Engineer: The target is an ankyrin from Choiromyces venosus 120613-1: MPDNKGRTPLSHAAAKGHEAVVTLLLDRENVNPWSLDNEDRTSLWFAARNEHAGVMKLLIRRDGVNADIPDKKGRTLLSWAAAKGHGRVVNLLLTRGNVNADMTDKKGRTPLSWAAAKGRQVVVRLLLER
The starting minibinder is: DDDDDKKKKKDDDDDDDSSDEEDDLKEMLRAFAALIEYVKNNPNPSEKAVRKMERIAESLEEYVSENPPLYREFLRLRRRFRRELRRYRRRR

The two are predicted to dock like this:
Amino acid sequence: MPDNKGRTPLSHAAAKGHEAVVTLLLDRENVNPWSLDNEDRTSLWFAARNEHAGVMKLLIRRDGVNADIPDKKGRTLLSWAAAKGHGRVVNLLLTRGNVNADMTDKKGRTPLSWAAAKGRQVVVRLLLER
Amino acid sequence: DDDDDKKKKKDDDDDDDSSDEEDDLKEMLRAFAALIEYVKNNPNPSEKAVRKMERIAESLEEYVSENPPLYREFLRLRRRFRRELRRYRRRR
């Protein structure tokens, strides 16, 4: 059940990187792994922010996952991670997340242009070579 | 169950975009310059990487064509990019 911030047990387990708990919760019939908290964040967002790659992989395998849904500011998870220099998150999204790495905003900015503008050299390399 | 993620989200996600069209174009020019420097320092980029940079350059030229100071800067960057591509193609 969601708490007063709209966060589910799945989101809490994802934020803490508890893979066994995440697996158990995902096996329940009434769990929506893509439900949004009060700030439009998913369990995947919490796993990514805390760099819990194992949890990310568990969530990404789910049918119907869409890691390209923009947040309230209009950024995809990939664009957010690229701008912040989260190279492990970027690599995981690119290899397993079924993301469009070349999505543009209205001004033609892509995850690559964001990473380059912010000086995120590792992420620039990852995005250029994918 | 504490909510301790707010600091990282708010601190990490401040893009400080003034919504000025010229500021957006300057940011794209900085991105292109940074990509050229990446190729200079990593001289064997993949063909995919080269095509991504070419697409960025083409889009950027269209956006800056109506702003002469930015267009002049873009032309300088394009010359640098073409020089680095010659090195890349000699090795391929």
């Amino acid at each position: 059940m969601p708490d007063n911030k709209g966060r589910t047990p799945l989101s809490h387990a994802a934020a803490k990187g508890h893979e066994a708990v995440v697996t158990l919760l995902l096996d329940r019939e009434n769990v929506n792994p893509w439900s949004l908290d009060n700030e439009d964040r998913t369990s995947l967002w919490f796993a990514a922010r805390n760099e819990h790659a194992g949890v990310m992989k568990l969530l990404i395998r789910r049918d119907g996952v869409n890691a390209d849904i923009p947040d309230k500011k209009g950024r995809t998870l990939l664009s957010w991670a690229a701008a912040k220099g989260h190279g492990r998150v970027v690599n995981l999204l690119l290899t397993r997340g079924n993301v469009n790495a070349d999505m543009t905003d209205k001004k033609g900015r892509t995850p690559l242009s964001w990473a380059a503008a912010k000086g995120r050299q590792v992420v620039v390399r990852l995005l250029l070579e994918r | 169950d504490d909510d301790d993620d707010k600091k990282k989200k708010k601190d990490d996600d401040d893009d400080d975009d003034s919504s000025d069209e010229e500021d957006d174009l300057k940011e794209m020019l900085r991105a292109f310059a940074a990509l050229i420097e990446y190729v200079k320092n990593n001289p064997n980029p993949s063909e995919k990487a080269v095509r991504k940079m070419e697409r960025i350059a083409e889009s950027l030229e269209e956006y800056v064509s109506e702003n002469p100071p930015l267009y002049r800067e873009f032309l300088r960057l394009r010359r640098r990019f073409r020089r680095e591509l010659r090195r890349y193609r000699r090795r391929r």

Analyst: All structures and binding changes discussed here are computed, and none has been checked by measurement.

Engineer: What does D13T/M28N do to the binder?

Analyst: Asp13, in a loop, has no lasting target contact, while Met28 in helix 2 grazes the target's Lys107 and Gly108. Predicted binding is essentially unchanged. Thr13 stays free and Asn28 rests against target Arg109, apparently to little effect. The starting design remains the reference, the design to beat.

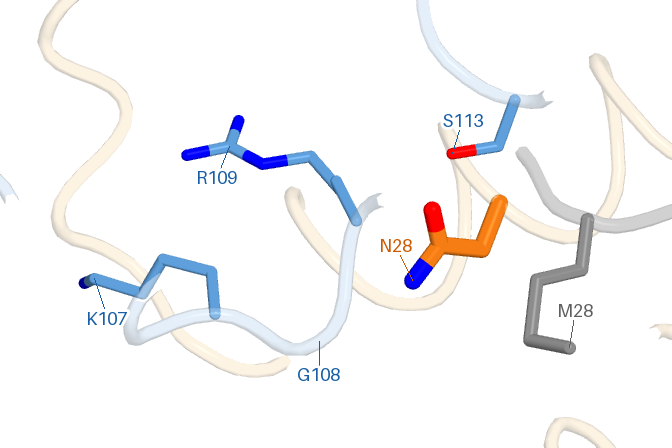
M28N near target Lys107, Gly108, Arg109 and Ser113, with the old side chain gray, the new one orange and target residues blue. Dashes in these pictures mark polar contacts in a single prediction; some don't hold up in repeat predictions, and the text doesn't count them.

Engineer: And K48V/M53E, in helix 3?

Analyst: Lys48 lies against target Arg130 and hydrogen-bonds to its backbone; Met53 brushes target Leu128. The pair is predicted to impair binding, and no reliable pose emerges. Losing the hydrogen bond or placing a charge beside leucine could each be responsible.

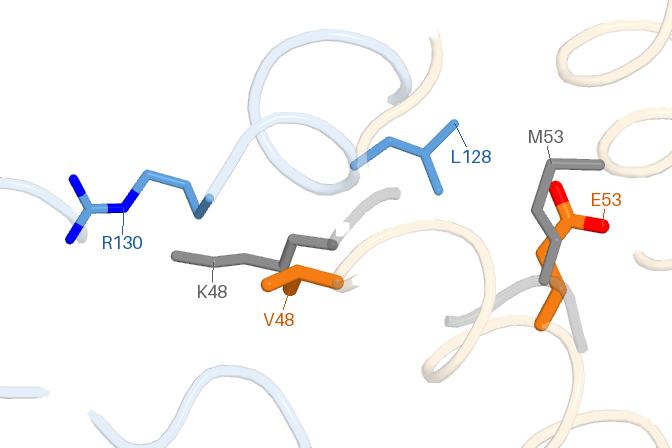
K48V/M53E with target Leu128 and Arg130.

Engineer: What about D5N/K8S?

Analyst: Asp5, in a loop, holds no contact, and Lys8 in helix 1 only skims target Arg49. Predicted affinity stays level. Neither new residue engages the target, so both seem peripheral here.

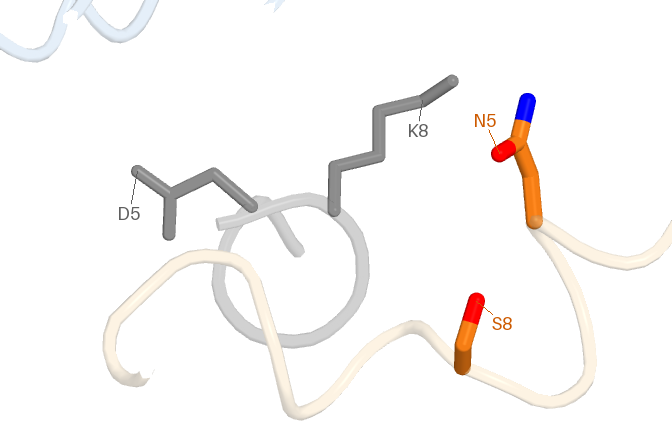
D5N/K8S, with the old binder laid onto the new pose and no target residue close enough to draw.

Engineer: How does K8R/K52N fare?

Analyst: Lys8 has that faint contact with Arg49, while Lys52 in helix 3 hydrogen-bonds to the target backbone at Leu127 and Arg130. The modelled interaction gets weaker, with no dependable pose. Asparagine may be too short to reach that backbone, though Arg8 could also contribute.

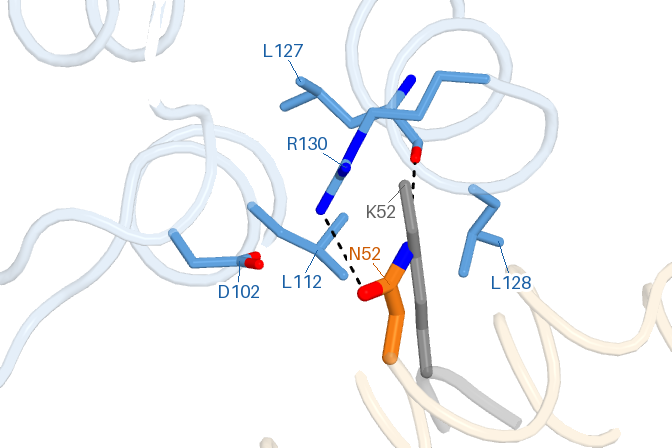
K52N with target Asp102, Leu112, Leu127, Leu128 and Arg130.

Engineer: What happens with D15L/Y63D?

Analyst: Asp15, in a loop, forms a salt bridge with target Arg75; Tyr63 in helix 3 grazes target Lys107 and Gly108. Predicted affinity increases, making this mutant the reference. The pose shifts, and Leu15 nestles against target Arg75, Trp80, Ala83 and Trp114, while Asp63 has no stable contact. Binder Asp13 gains contacts with target Trp45, Arg49 and Trp80, and binder Ala31 leaves target Ser113. Covering the tryptophans with leucine plausibly outweighs the lost salt bridge, but neither substitution is seen alone.

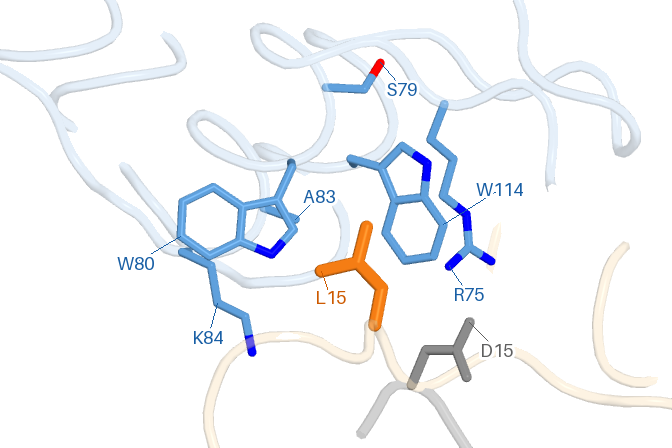
D15L with target Arg75, Trp80, Ala83 and Trp114, the old binder laid onto the new pose.

Engineer: From there, L15V/A49I?

Analyst: Leu15 occupies that tryptophan patch, and Ala49 in helix 3 sits against target Leu128. Predicted binding is much weaker, and the pose is uncertain. Valine may underfill the patch, or isoleucine may crowd Leu128.

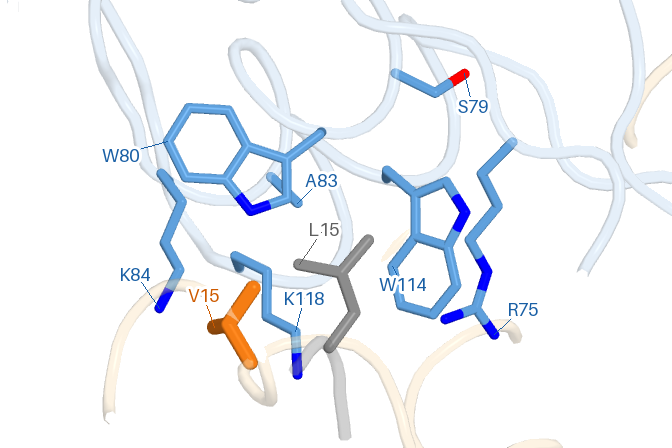
L15V with target Arg75, Trp80, Ala83 and Trp114.

Engineer: Does D12E change anything?

Analyst: The binder's loop residue Asp12 has backbone hydrogen bonds with target Trp80 and Lys84. The modelled interaction is about as strong as before. Glu12 keeps the Lys84 bond, loses the Trp80 one and pairs with target Arg49, while binder Asp17 meets target Arg75. These exchanges may cancel out, and the reference stands.

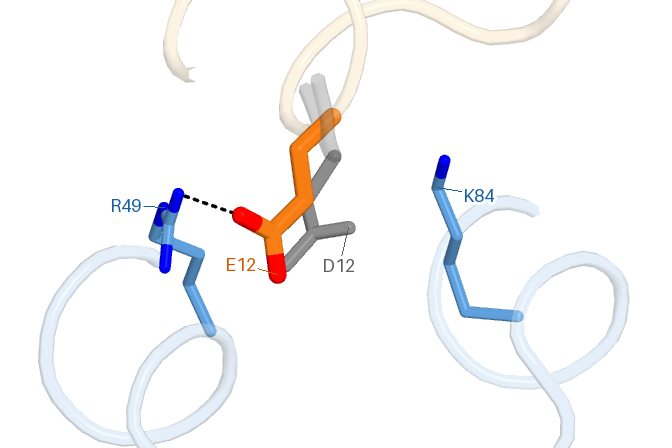
D12E with target Arg49 and Lys84.

Engineer: What about A34D?

Analyst: Ala34 in helix 2 rests on target Ala116. This substitution is predicted to impair binding severely, leaving no trustworthy pose. A short, negative side chain probably sits badly so near Ala116's methyl group and backbone oxygen.

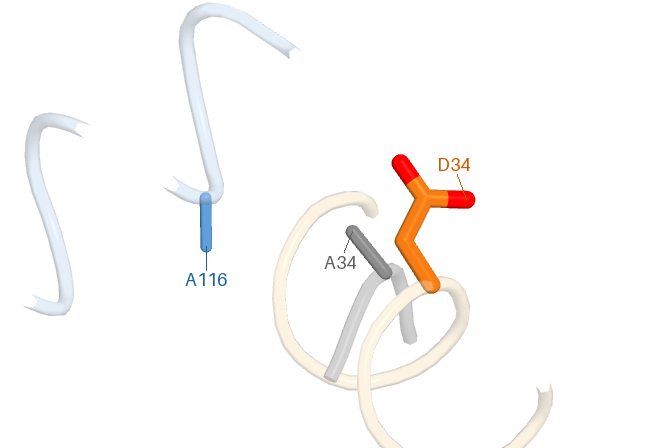
A34D with target Ala116, the mutant laid onto the earlier design's pose.

Engineer: And M53L/R55K?

Analyst: Both are in helix 3, where Met53 lightly touches target Leu128 and Arg55 now only grazes target Asp102. Predicted affinity decreases. Leu53 packs against Leu128, and Lys55 has no lasting contact. Trading such a faint contact for closer packing does not obviously explain the decline.

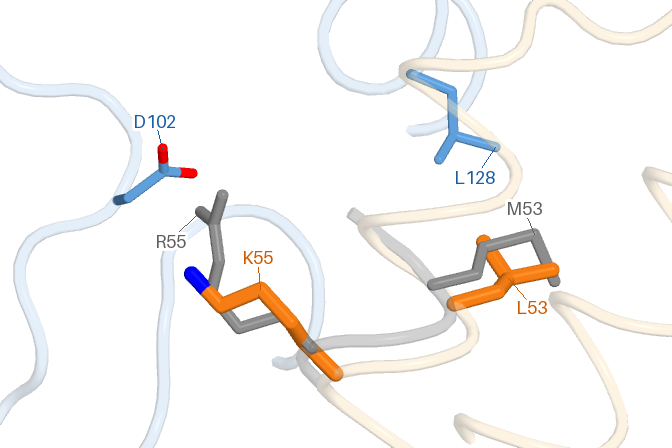
M53L/R55K with target Asp102 and Leu128.

Engineer: What does A49L do?

Analyst: Ala49 puts its methyl group against target Leu128. The modelled interaction gets far weaker, and no convincing pose is found. Together with the Ile49 mutant, this suggests there is too little room for a bulky side chain, even a hydrophobic one.

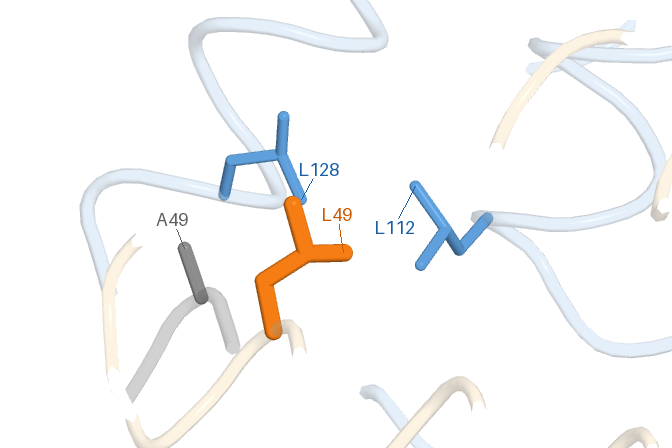
A49L with target Leu112 and Leu128.

Engineer: How about L15Y/D24Y?

Analyst: Leu15 sits in the tryptophan patch; Asp24 in helix 2 makes salt bridges with target Lys107 and Arg109. Predicted affinity decreases sharply. Tyr15 keeps the tryptophans and Ala83 and reaches target Lys84 and Lys118, but leaves Arg75. Tyr24 merely leans on Arg109. The binder's loop also rearranges, with Asp13 losing target Trp45 and Arg49 as Asp12 meets them. Either the lost charge pairs or the larger residue at 15 could be the cause.

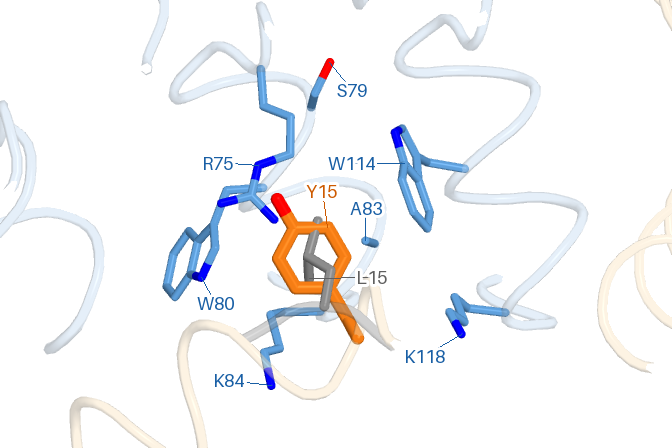
L15Y with target Arg75, Trp80, Ala83, Lys84, Trp114 and Lys118.

Engineer: Next, L15Q/Y38Q?

Analyst: Leu15 covers the same patch, while Tyr38 in helix 2 lies across target Val124, Arg125 and Leu128 and hydrogen-bonds to Glu129. Predicted binding is far weaker, without a credible pose. Glutamine is probably a poor substitute for nonpolar packing, though the two positions' shares cannot be separated.

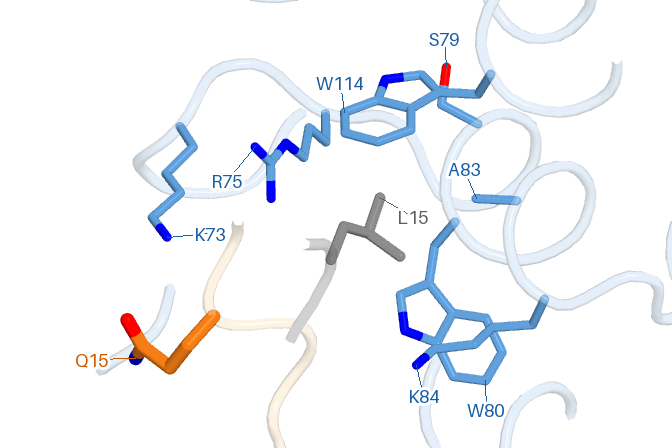
L15Q with target Arg75, Trp80, Ala83 and Trp114, the mutant laid onto the earlier design's pose.

Engineer: And S19E/R55N?

Analyst: Ser19, in a loop, skims target Lys107, as Arg55 does target Asp102. Predicted affinity hardly moves, so the reference is kept. Glu19 still only brushes Lys107, and Asn55 makes no regular contact. Arg55 therefore looks dispensable, which casts some suspicion on Leu53 in M53L/R55K.

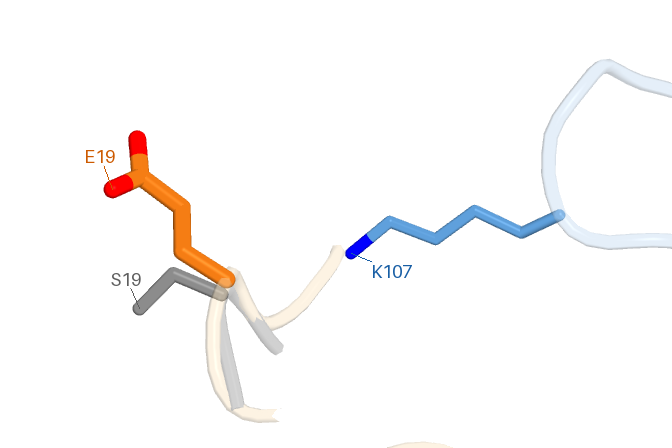
S19E with target Lys107.

Engineer: What comes of D24E/L35M?

Analyst: Asp24 pairs with target Lys107 and Arg109, and Leu35 in helix 2 presses on target Leu112 and Ala116. The combination is predicted to impair binding. Met35 keeps both partners, but Glu24 retains only Lys107. Binder Asp17 and Ser46 gain polar contacts, while Glu27, Met28 and Tyr38 each lose some packing, so helix 2 may sit less snugly.

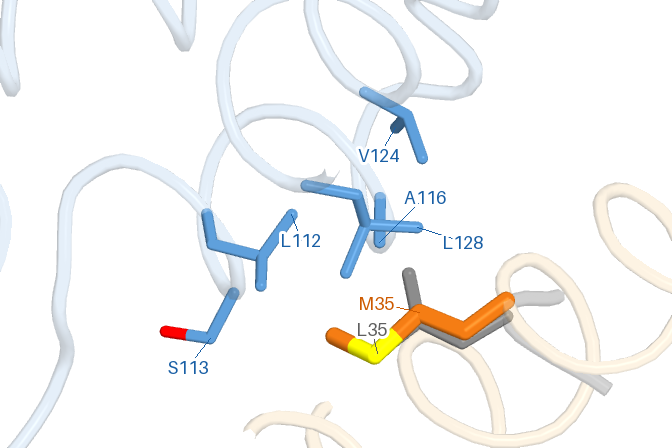
L35M, from the double mutant, with target Leu112, Ser113, Ala116, Val124 and Leu128.

Engineer: And L35M by itself?

Analyst: Leu35 again starts against target Leu112 and Ala116. Predicted binding is weaker here too, so Glu24 is not needed for a decline. Met35 touches the same residues, and binder Asp17, Ala31 and Ser46 even gain contacts. Contacts alone do not explain this; perhaps branched leucine fits better than flexible methionine.

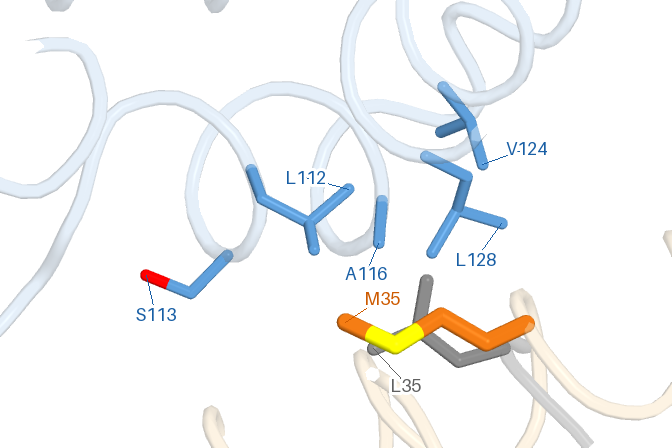
L35M alone, with target Leu112, Ser113, Ala116, Val124 and Leu128.

Engineer: What does Y38N do?

Analyst: Tyr38 spans target Val124, Arg125, Leu128 and Glu129. The modelled interaction gets weaker. Asn38 reaches only Leu128, suggesting that the ring's breadth and its hydroxyl's reach to Glu129 are useful.

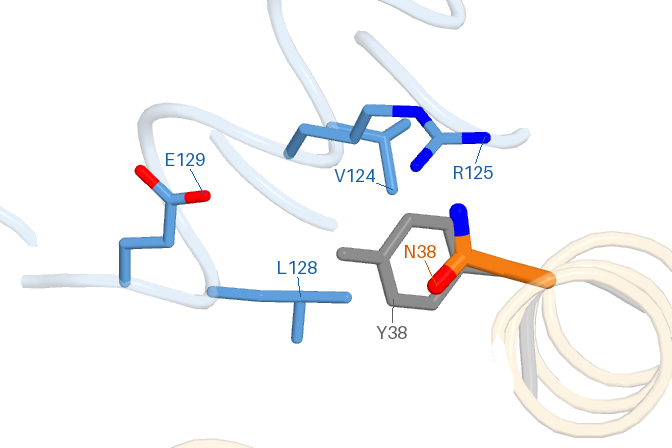
Y38N with target Val124, Arg125, Leu128 and Glu129.

Engineer: How does M53I fare?

Analyst: Met53 makes only glancing contact with target Leu128. The substitution is predicted to improve binding, and this mutant becomes the reference. Ile53 packs against Leu128. Leu53 does too, in a mutant with weaker predicted binding, so the benefit may depend on isoleucine's particular shape.

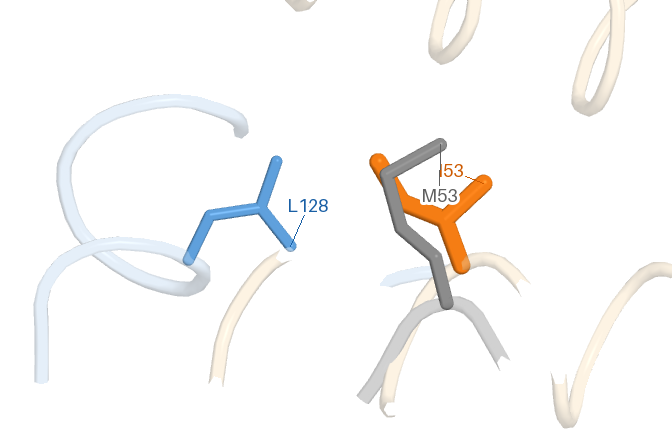
M53I with target Leu128.

Engineer: And A31G/A34R?

Analyst: In helix 2, Ala31 rests on target Ala116 and Ala117, while Ala34 now only brushes Ala116. Predicted binding is stronger, and both substitutions are kept. Gly31 has little contact, but Arg34 hydrogen-bonds to the backbone of Ala116 and Ala117 and lies against target Gly119. Binder Glu27 gains target Lys118, and Met28 gains Trp114 and Ala117. Binder Asp24 and Glu27 lose their salt bridges to Arg109, and Ser18 its bond to Lys107. Arginine can donate hydrogen bonds to the carbonyls at this target helix's end, as aspartate cannot, and glycine may let the binder settle closer. Neither can be credited alone.

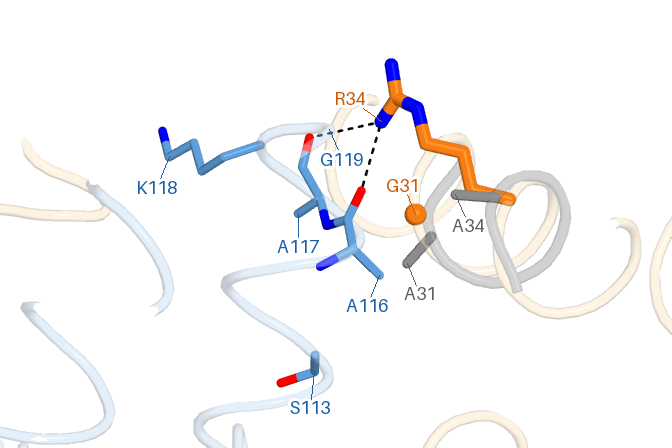
A31G/A34R with target Ser113, Ala116, Ala117, Lys118 and Gly119.

Engineer: Which design is best overall?

Analyst: That last mutant, which carries D15L/A31G/A34R/M53I/Y63D. Its predicted binding is far stronger than the starting design's, and its interface is modelled with confidence. Its sequence is: DDDDDKKKKKDDDDLDDSSDEEDDLKEMLRGFARLIEYVKNNPNPSEKAVRKIERIAESLEEDVSENPPLYREFLRLRRRFRRELRRYRRRR

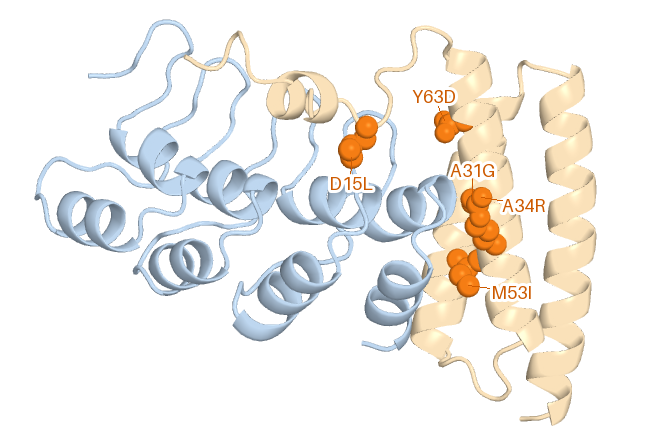
The final complex, with the target pale blue, the binder pale orange and side chains that differ from the start as orange spheres.

Engineer: So what does this target want from a binder?

Analyst: The predictions favor well-fitted hydrophobic side chains in two places. One is the target's Trp80, Ala83 and Trp114 patch, covered by binder Leu15. The other runs across target Leu112, Ala116 and Leu128, met by binder Leu35, Tyr38, a small Ala49, Ile53 and Ile56. Between them, binder Met28 lies against target Arg109, Trp114 and Ala117.

Around these, the favored design uses long, basic side chains to reach the target's backbone: Arg34, accompanied by Gly31, at Ala116 and Ala117, and Lys52 at Leu127. Its acidic residues meet the target's positive charges, Asp16 pairing with Lys73, Arg75 and Lys107, and Glu27 with Lys118.

The predictions argue against aspartate at binder position 34, bulk at 49, methionine at 35 and a small polar residue at 38. They also disfavor valine, tyrosine or glutamine at 15 and asparagine at 52, though less certainly, since each comes paired with another substitution.